Side-chain substitutions in a minibinder against the copper chaperone PCu(A)C

The binding site on the copper chaperone PCu(A)C from Burkholderiales poses a mixed chemical problem. Nonpolar side chains on its helices and loops lie alongside strands with exposed backbone and charges of both signs, so a binder must cover the oily surface without stranding the polar groups. All structures and binding effects described here are computed, and however reasonable they look, none has been measured.

Target sequence: MPPSIHRRAALRAGLAFGAALALPQARACEYFADNLRITHPWCTATRPGARSVIVSMMFDQVTRPDRLVGATTMVAEGAEIGGQLARPEVDFAIPEGAETHLSEHGSFLRLVGLKFPLEVARTYPMVLTFEHGGVVQATLNVDLQRFL

Starting design, an 87-residue helical minibinder: SREEALRIIRELKELMKEELREQGYSDEEIESAYESFLDFADTGKLAEFAAEIAAEGGEAYFSSPRRMWFVLMYRYVKEKLEEERAQ

Structure prediction before any mutation:
Amino acid sequence: MPPSIHRRAALRAGLAFGAALALPQARACEYFADNLRITHPWCTATRPGARSVIVSMMFDQVTRPDRLVGATTMVAEGAEIGGQLARPEVDFAIPEGAETHLSEHGSFLRLVGLKFPLEVARTYPMVLTFEHGGVVQATLNVDLQRFL
Amino acid sequence: SREEALRIIRELKELMKEELREQGYSDEEIESAYESFLDFADTGKLAEFAAEIAAEGGEAYFSSPRRMWFVLMYRYVKEKLEEERAQ
Repeated sequence: MPPSIHRRAALRAGLAFGAALALPQARACEYFADNLRITHPWCTATRPGARSVIVSMMFDQVTRPDRLVGATTMVAEGAEIGGQLARPEVDFAIPEGAETHLSEHGSFLRLVGLKFPLEVARTYPMVLTFEHGGVVQATLNVDLQRFL
Repeated sequence: SREEALRIIRELKELMKEELREQGYSDEEIESAYESFLDFADTGKLAEFAAEIAAEGGEAYFSSPRRMWFVLMYRYVKEKLEEERAQ
């Protein structure tokens, strides 16, 4: 017995849903400085009137000690390091070797002087500057806390 | 599977609605755009939409089914709502 009109439309459309699930392949956003890898710069959405936001990311494959010395983006007037070793500027040591994190659980990047609310599911360009690694064109992903 | 995708979408619908209500959209507007998303997701154009998001630096959103479906639904619904308000 053929399915109802709704079930037939759903069966045909199910292939479209299935195709979307197969593409694209899941992977973390990664960026490369001369001497290290940066993975997944992200933040949570902000409310209207928010003046700052915490940005997290990970560094690894660090072939020589380095420092993050700048972070610029069109969405904010400036940036600083917050949490552990907080200071009113971007200056964060990245030791040689295994992974180092900027996250709310330690030191983190803080964008200050937000020019507009950062909306969930949006990405924004962000430039990272390293003492030795050079200038890296990265992307900031805005996420919901629940997916973290 | 389609059934699994719909389960995830329905679980995340209220989260999307809460976010959009804070931006001033009515439940009626949101429900209408949500139904439009369900129709859109049943087409081959969904894969193109996902690829556009990935190409603009959103590859990380596809790291899990929940994150992927929320982003696809939210981006589509928000665009639809903006189009309707612009008319």

Each step modifies the template, meaning the best design so far, and is compared with it. Substituted residues always belong to the binder, and their contact partners to the target.

The first step is Phe70Leu, in helix 4, where the phenylalanine rests against Val120, Leu144 and Phe147. Predicted binding under this substitution is impaired, and the template stays. The pose shifts and leucine reaches only Leu144, suggesting that it is too small to span this nonpolar patch.

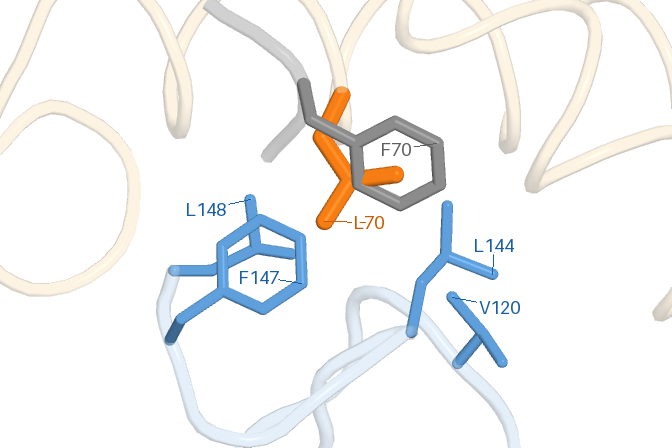
Phe70Leu beside target Val120, Leu144 and Phe147, with the old side chain gray, the new one orange and target residues blue. Here and below, any dashes link polar atoms that lie close in one sampled model; the text counts only contacts that most of the models share.

The second step pairs Tyr61Leu with Arg67Lys. Tyr61, in a loop, lies on Ala121, Thr123, Asn141 and Val142 and hydrogen-bonds to the target backbone, while Arg67, in helix 4, forms a salt bridge with Asp143 and engages Phe147. Once both are made, the binder is expected to grip more tightly, and this design becomes the template. In a shifted pose, Leu61 sits on Ala121, Arg122 and Thr123, and Lys67 keeps the salt bridge. A compact nonpolar residue may fit the strand surface better, though neither substitution is tested alone.

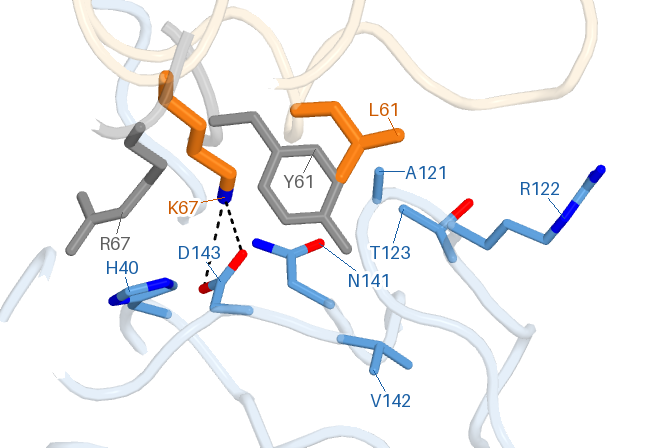
Tyr61Leu and Arg67Lys with target Ala121, Arg122, Thr123 and Asp143.

The third step combines Phe70Leu with Arg75Glu. Phe70 now touches Leu144 and Phe147, and Arg75, also in helix 4, hydrogen-bonds to the Ala121 backbone while lying near the like-charged Arg122. The pair counts as a large predicted loss and is dropped. No reliable pose emerges, so there are no new contacts to interpret. Glutamate might seem suited to Arg122, but it cannot donate arginine's hydrogen bond, which may compound the cost of losing the ring.

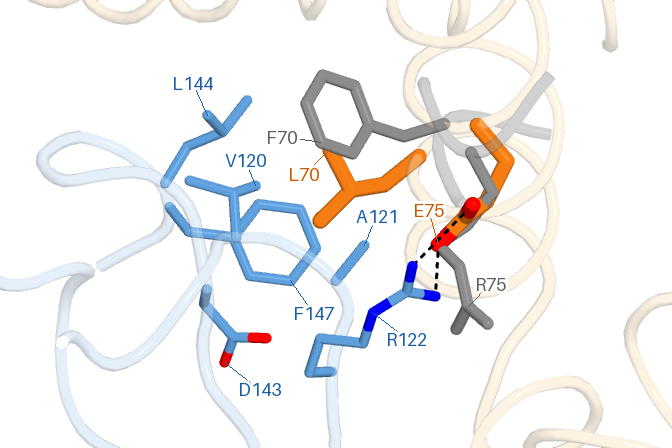
Phe70Leu and Arg75Glu with target Ala121, Arg122, Leu144 and Phe147.

The fourth step makes Arg2Met in helix 1 and Tyr74Trp in helix 4. Arg2 leans on the target's Leu15, and Tyr74 covers Val120 and Ala121. With these substitutions, the modelled grip is about the same, and the template stands. The pose moves, Met2 only grazes Gly14, and Trp74 covers the same residues as tyrosine, so the larger ring apparently adds little.

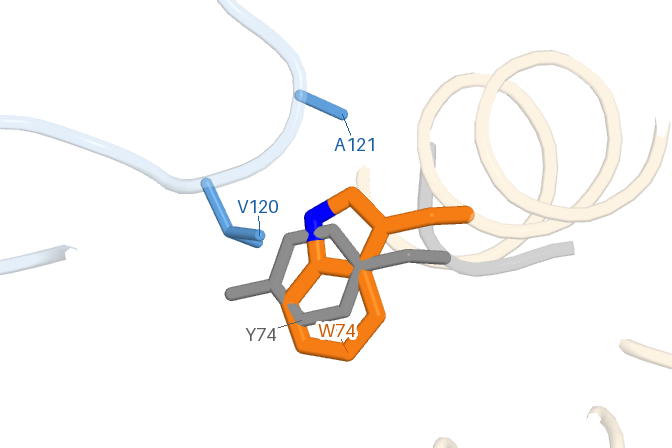
Tyr74Trp with target Val120 and Ala121.

The fifth step is Leu15Asp, in helix 1, where the binder's leucine lies against Arg146. With this substitution, predicted binding improves, and Asp15 is carried forward. It forms a salt bridge with Arg146 and also touches Leu144, while the pose adjusts to bring the start of helix 1 back onto the target's Phe17. Both the charge pairing and the reseated helix could contribute.

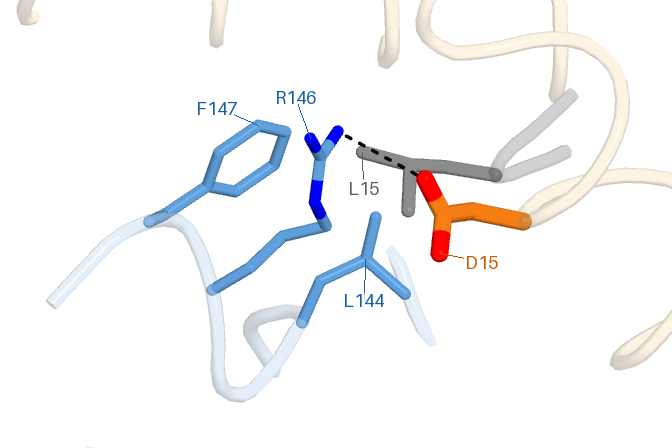
Leu15Asp with target Leu144, Arg146 and Phe147.

The sixth step joins Glu11Pro to Phe70Val. Glu11, in helix 1, also pairs with Arg146, and Phe70 again spans Val120, Leu144 and Phe147. Carrying both, the binder is predicted to bind far worse than the template, which is kept. Pro11 makes no lasting contact, Val70 misses Val120, and the binder's Asp15 loses its salt bridge. Proline tends to disrupt helices and valine fills less space, so either could be responsible.

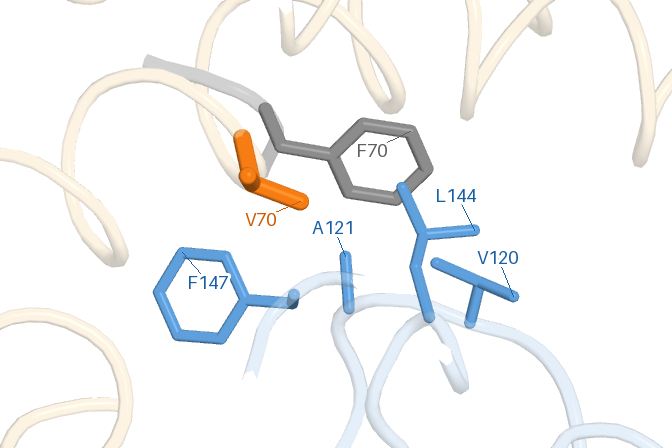
Phe70Val with target Val120, Leu144 and Phe147.

The seventh step makes Leu61Glu and Val71Tyr. Leu61 covers Ala121, Arg122 and Thr123, and Val71, in helix 4, touches Ala121. Computed binding under this pair is impaired, and neither is retained. In a shifted pose, Tyr71 takes over leucine's surface and hydrogen-bonds to Val142 and Asp143, while Glu61 moves to Pro24. The binder's Ala60 loses its backbone hydrogen bond to Asn141. The bulky ring, the new charge or both may displace the loop at a cost the added bonds do not repay.

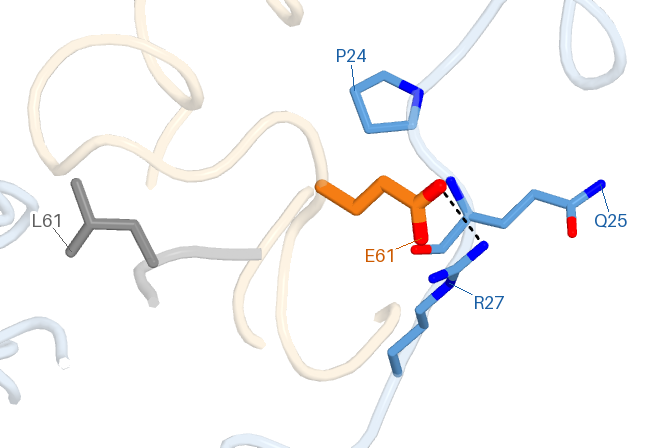
Leu61Glu with target Pro24, Gln25 and Arg27, the old binder overlaid on the new pose.

The eighth step tests Leu6Tyr with Asp15Leu, both in helix 1. Leu6 rests on Phe17, and Asp15 contacts Leu144 and pairs with Arg146. Once these are made, the binder is expected to grip about as tightly as the template, which remains in place. Tyr6 moves to Gly14, and the restored leucine touches Arg146 without a charge pair. A new salt bridge from the binder's Glu35 to the target's Arg12 may compensate, so aspartate's advantage seems to depend on context.

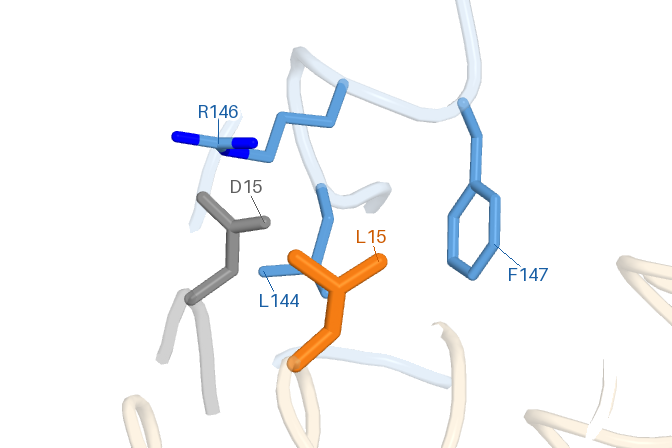
Asp15Leu with target Leu144, Arg146 and Phe147.

The ninth step is Gln23Asp, at a helix 1 position that just brushes Glu119. It rates as neutral for predicted binding and is not adopted. Asp23 puts a like charge near Glu119, but at this probably water-exposed edge the repulsion may be screened.

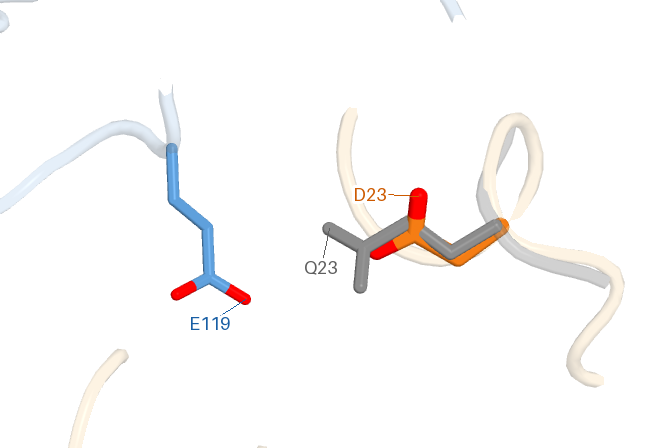
Gln23Asp with target Glu119.

The tenth step is Leu46Met, in helix 3, where leucine makes only glancing contact with Ala16. With methionine, the modelled grip is about the same, so leucine stays. The contact remains marginal, as might be expected for similar nonpolar residues at the rim.

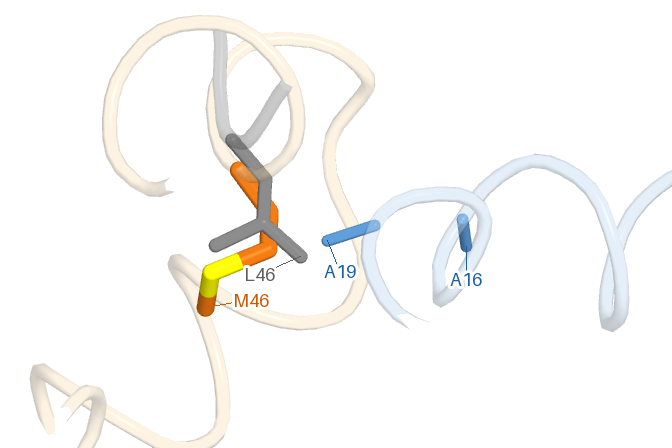
Leu46Met with target Ala16 and Ala19.

The eleventh step combines Arg2Tyr with Ala60Tyr. Arg2 now lies on Phe17, and Ala60, in the loop, binds Asn141 through its backbone. With both tyrosines, predicted binding holds steady, and the template is unchanged. Tyr2 meets the target's Leu11, Arg12 and Leu15, while Tyr60 keeps the backbone bond, hydrogen-bonds to Arg27 and reaches Cys29, Tyr31 and Thr139. Reduced coverage of the target's Phe17 may cancel these additions.

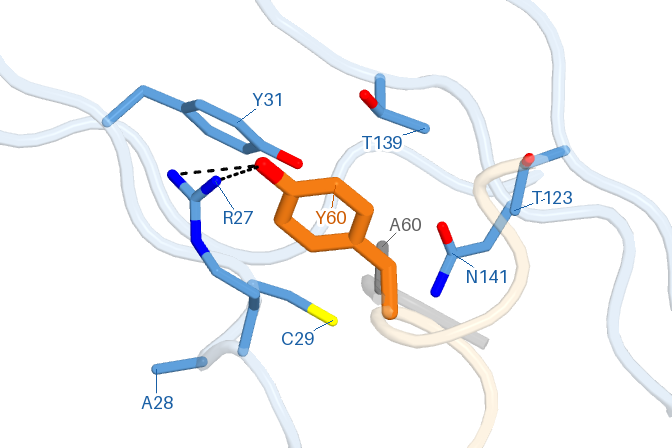
Ala60Tyr with target Arg27, Cys29, Tyr31, Thr139 and Asn141.

The twelfth step makes Glu11His and Leu38Thr. Glu11 pairs with Arg146, whereas Leu38, in helix 2, has no persistent partner. Carrying these, the binder is predicted to bind like the template, and both are set aside. His11 hydrogen-bonds to Arg146 and Thr38 skims Phe17, suggesting that a neutral polar group can stand in for this glutamate.

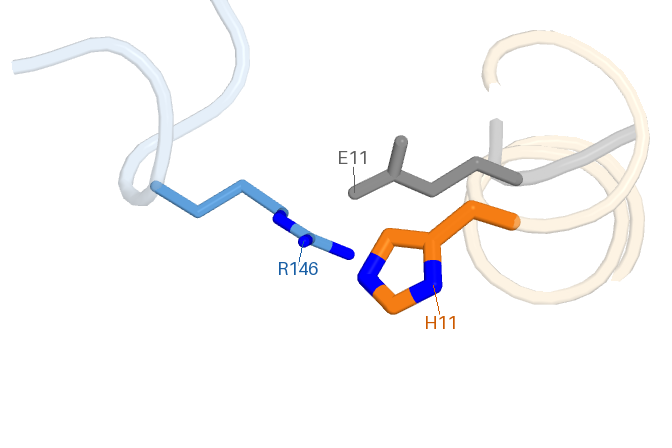
Glu11His with target Arg146.

The thirteenth step is Ser63Asp, at a loop position in faint contact with Cys29. Computed binding under this substitution is preserved, and serine is kept. Aspartate sits more closely on Cys29 but gains no salt bridge, which may explain the lack of benefit.

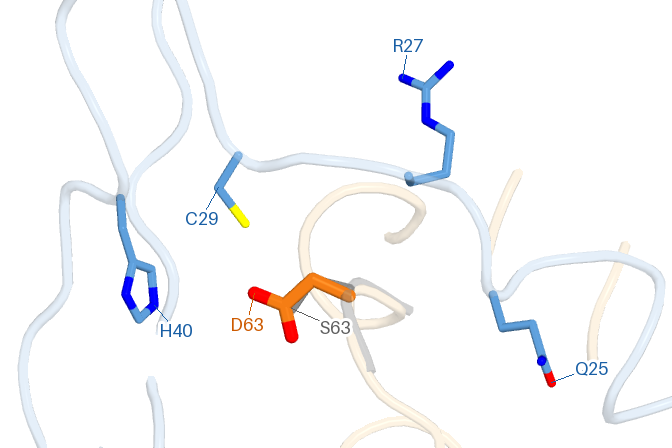
Ser63Asp with target Gln25, Arg27, Cys29 and His40.

The fourteenth step pairs Glu19Met with Phe70Met. Glu19, in helix 1, lies against Val120 and Leu144, both of which Phe70 also touches along with Phe147. Once these are made, the binder is expected to grip far more loosely, and the template stays. Met19 keeps the old contacts, but Met70 misses Val120, and the binder's Ala60 releases Asn141. A flexible chain probably replaces the broad ring poorly, although losing the charge at position 19 could also matter.

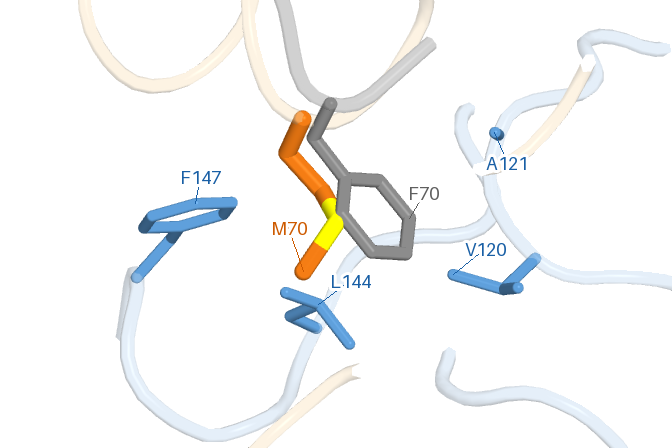
Phe70Met with target Val120, Leu144 and Phe147.

The fifteenth step makes Arg66Glu and Met68Tyr at the start of helix 4. Arg66 sits near the like-charged Arg146, and Met68 touches Leu21. The pair counts as a predicted gain and enters the template. Glu66 lies against Phe147 and Tyr68 covers Ala20 and Leu23, although the binder's Lys67 gives up its salt bridge to Asp143. Relief of charge repulsion and broader nonpolar contact are both plausible causes, and this step cannot separate them.

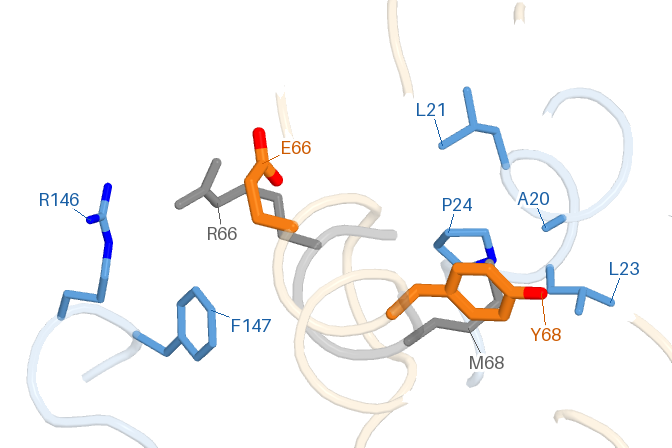
Arg66Glu and Met68Tyr with target Ala20, Leu21, Leu23, Arg146 and Phe147.

The sixteenth step tests Glu59Ile and Phe62Ala in the loop. Glu59 brushes Ala28, and Phe62 lightly touches Leu23, Pro24 and Ala26. With these substitutions, the modelled grip is worse, and the template is retained. Ile59 reaches Thr123 and Ala62 forms a backbone hydrogen bond with Gln25, but the binder's Leu61 leaves Ala121 and Arg122, and its Ala60 lets go of Asn141. The original residues may help position the loop despite their light contacts.

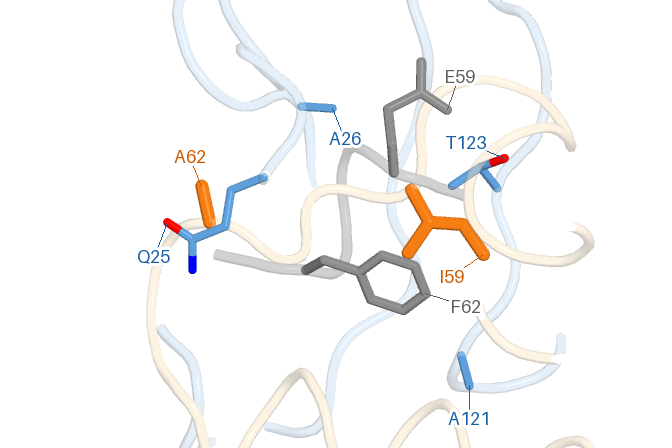
Glu59Ile and Phe62Ala with target Gln25, Ala26, Ala121 and Thr123, the old binder overlaid on the new pose.

The best design overall comes from the fifteenth step and carries Leu15Asp, Tyr61Leu, Arg66Glu, Arg67Lys and Met68Tyr. It is predicted to bind far better than the starting design, and its interface is modelled with confidence.

Final design: SREEALRIIRELKEDMKEELREQGYSDEEIESAYESFLDFADTGKLAEFAAEIAAEGGEALFSSPEKYWFVLMYRYVKEKLEEERAQ

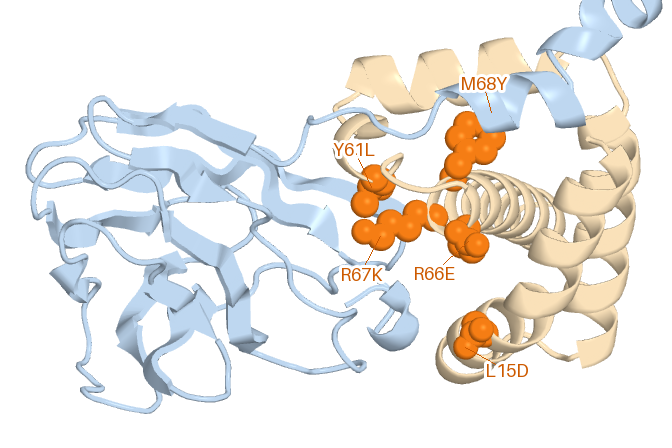
The whole final complex, with the target pale blue, the binder pale orange and side chains that differ from the start as orange spheres.

On this target, the predictions favor a broad aromatic residue at binder position 70, spanning the target's Val120, Leu144 and Phe147, since every design that replaces Phe70 fares worse. They favor a compact nonpolar residue at 61 and a small one at 71 over the target's Ala121, with the loop backbone bonded to its Thr123 and Asn141. Near the target's Arg146 they lean toward acidic residues at 15 and 66, although only Asp15 is shown to help on its own.

The favored design also holds Tyr68 against the target's Ala20 and Leu23, Lys67 against its Phe147 and Arg75 on its Ala121 backbone, while helix 1 and Trp69 enclose its Phe17. Binder positions 23, 46 and 63 tolerate the substitutions tried without predicted gain. The results argue against losing the ring at 70 and, less directly, against proline within helix 1, charge reversal at 75 and substitutions that pull the binder's loop off the target's strands.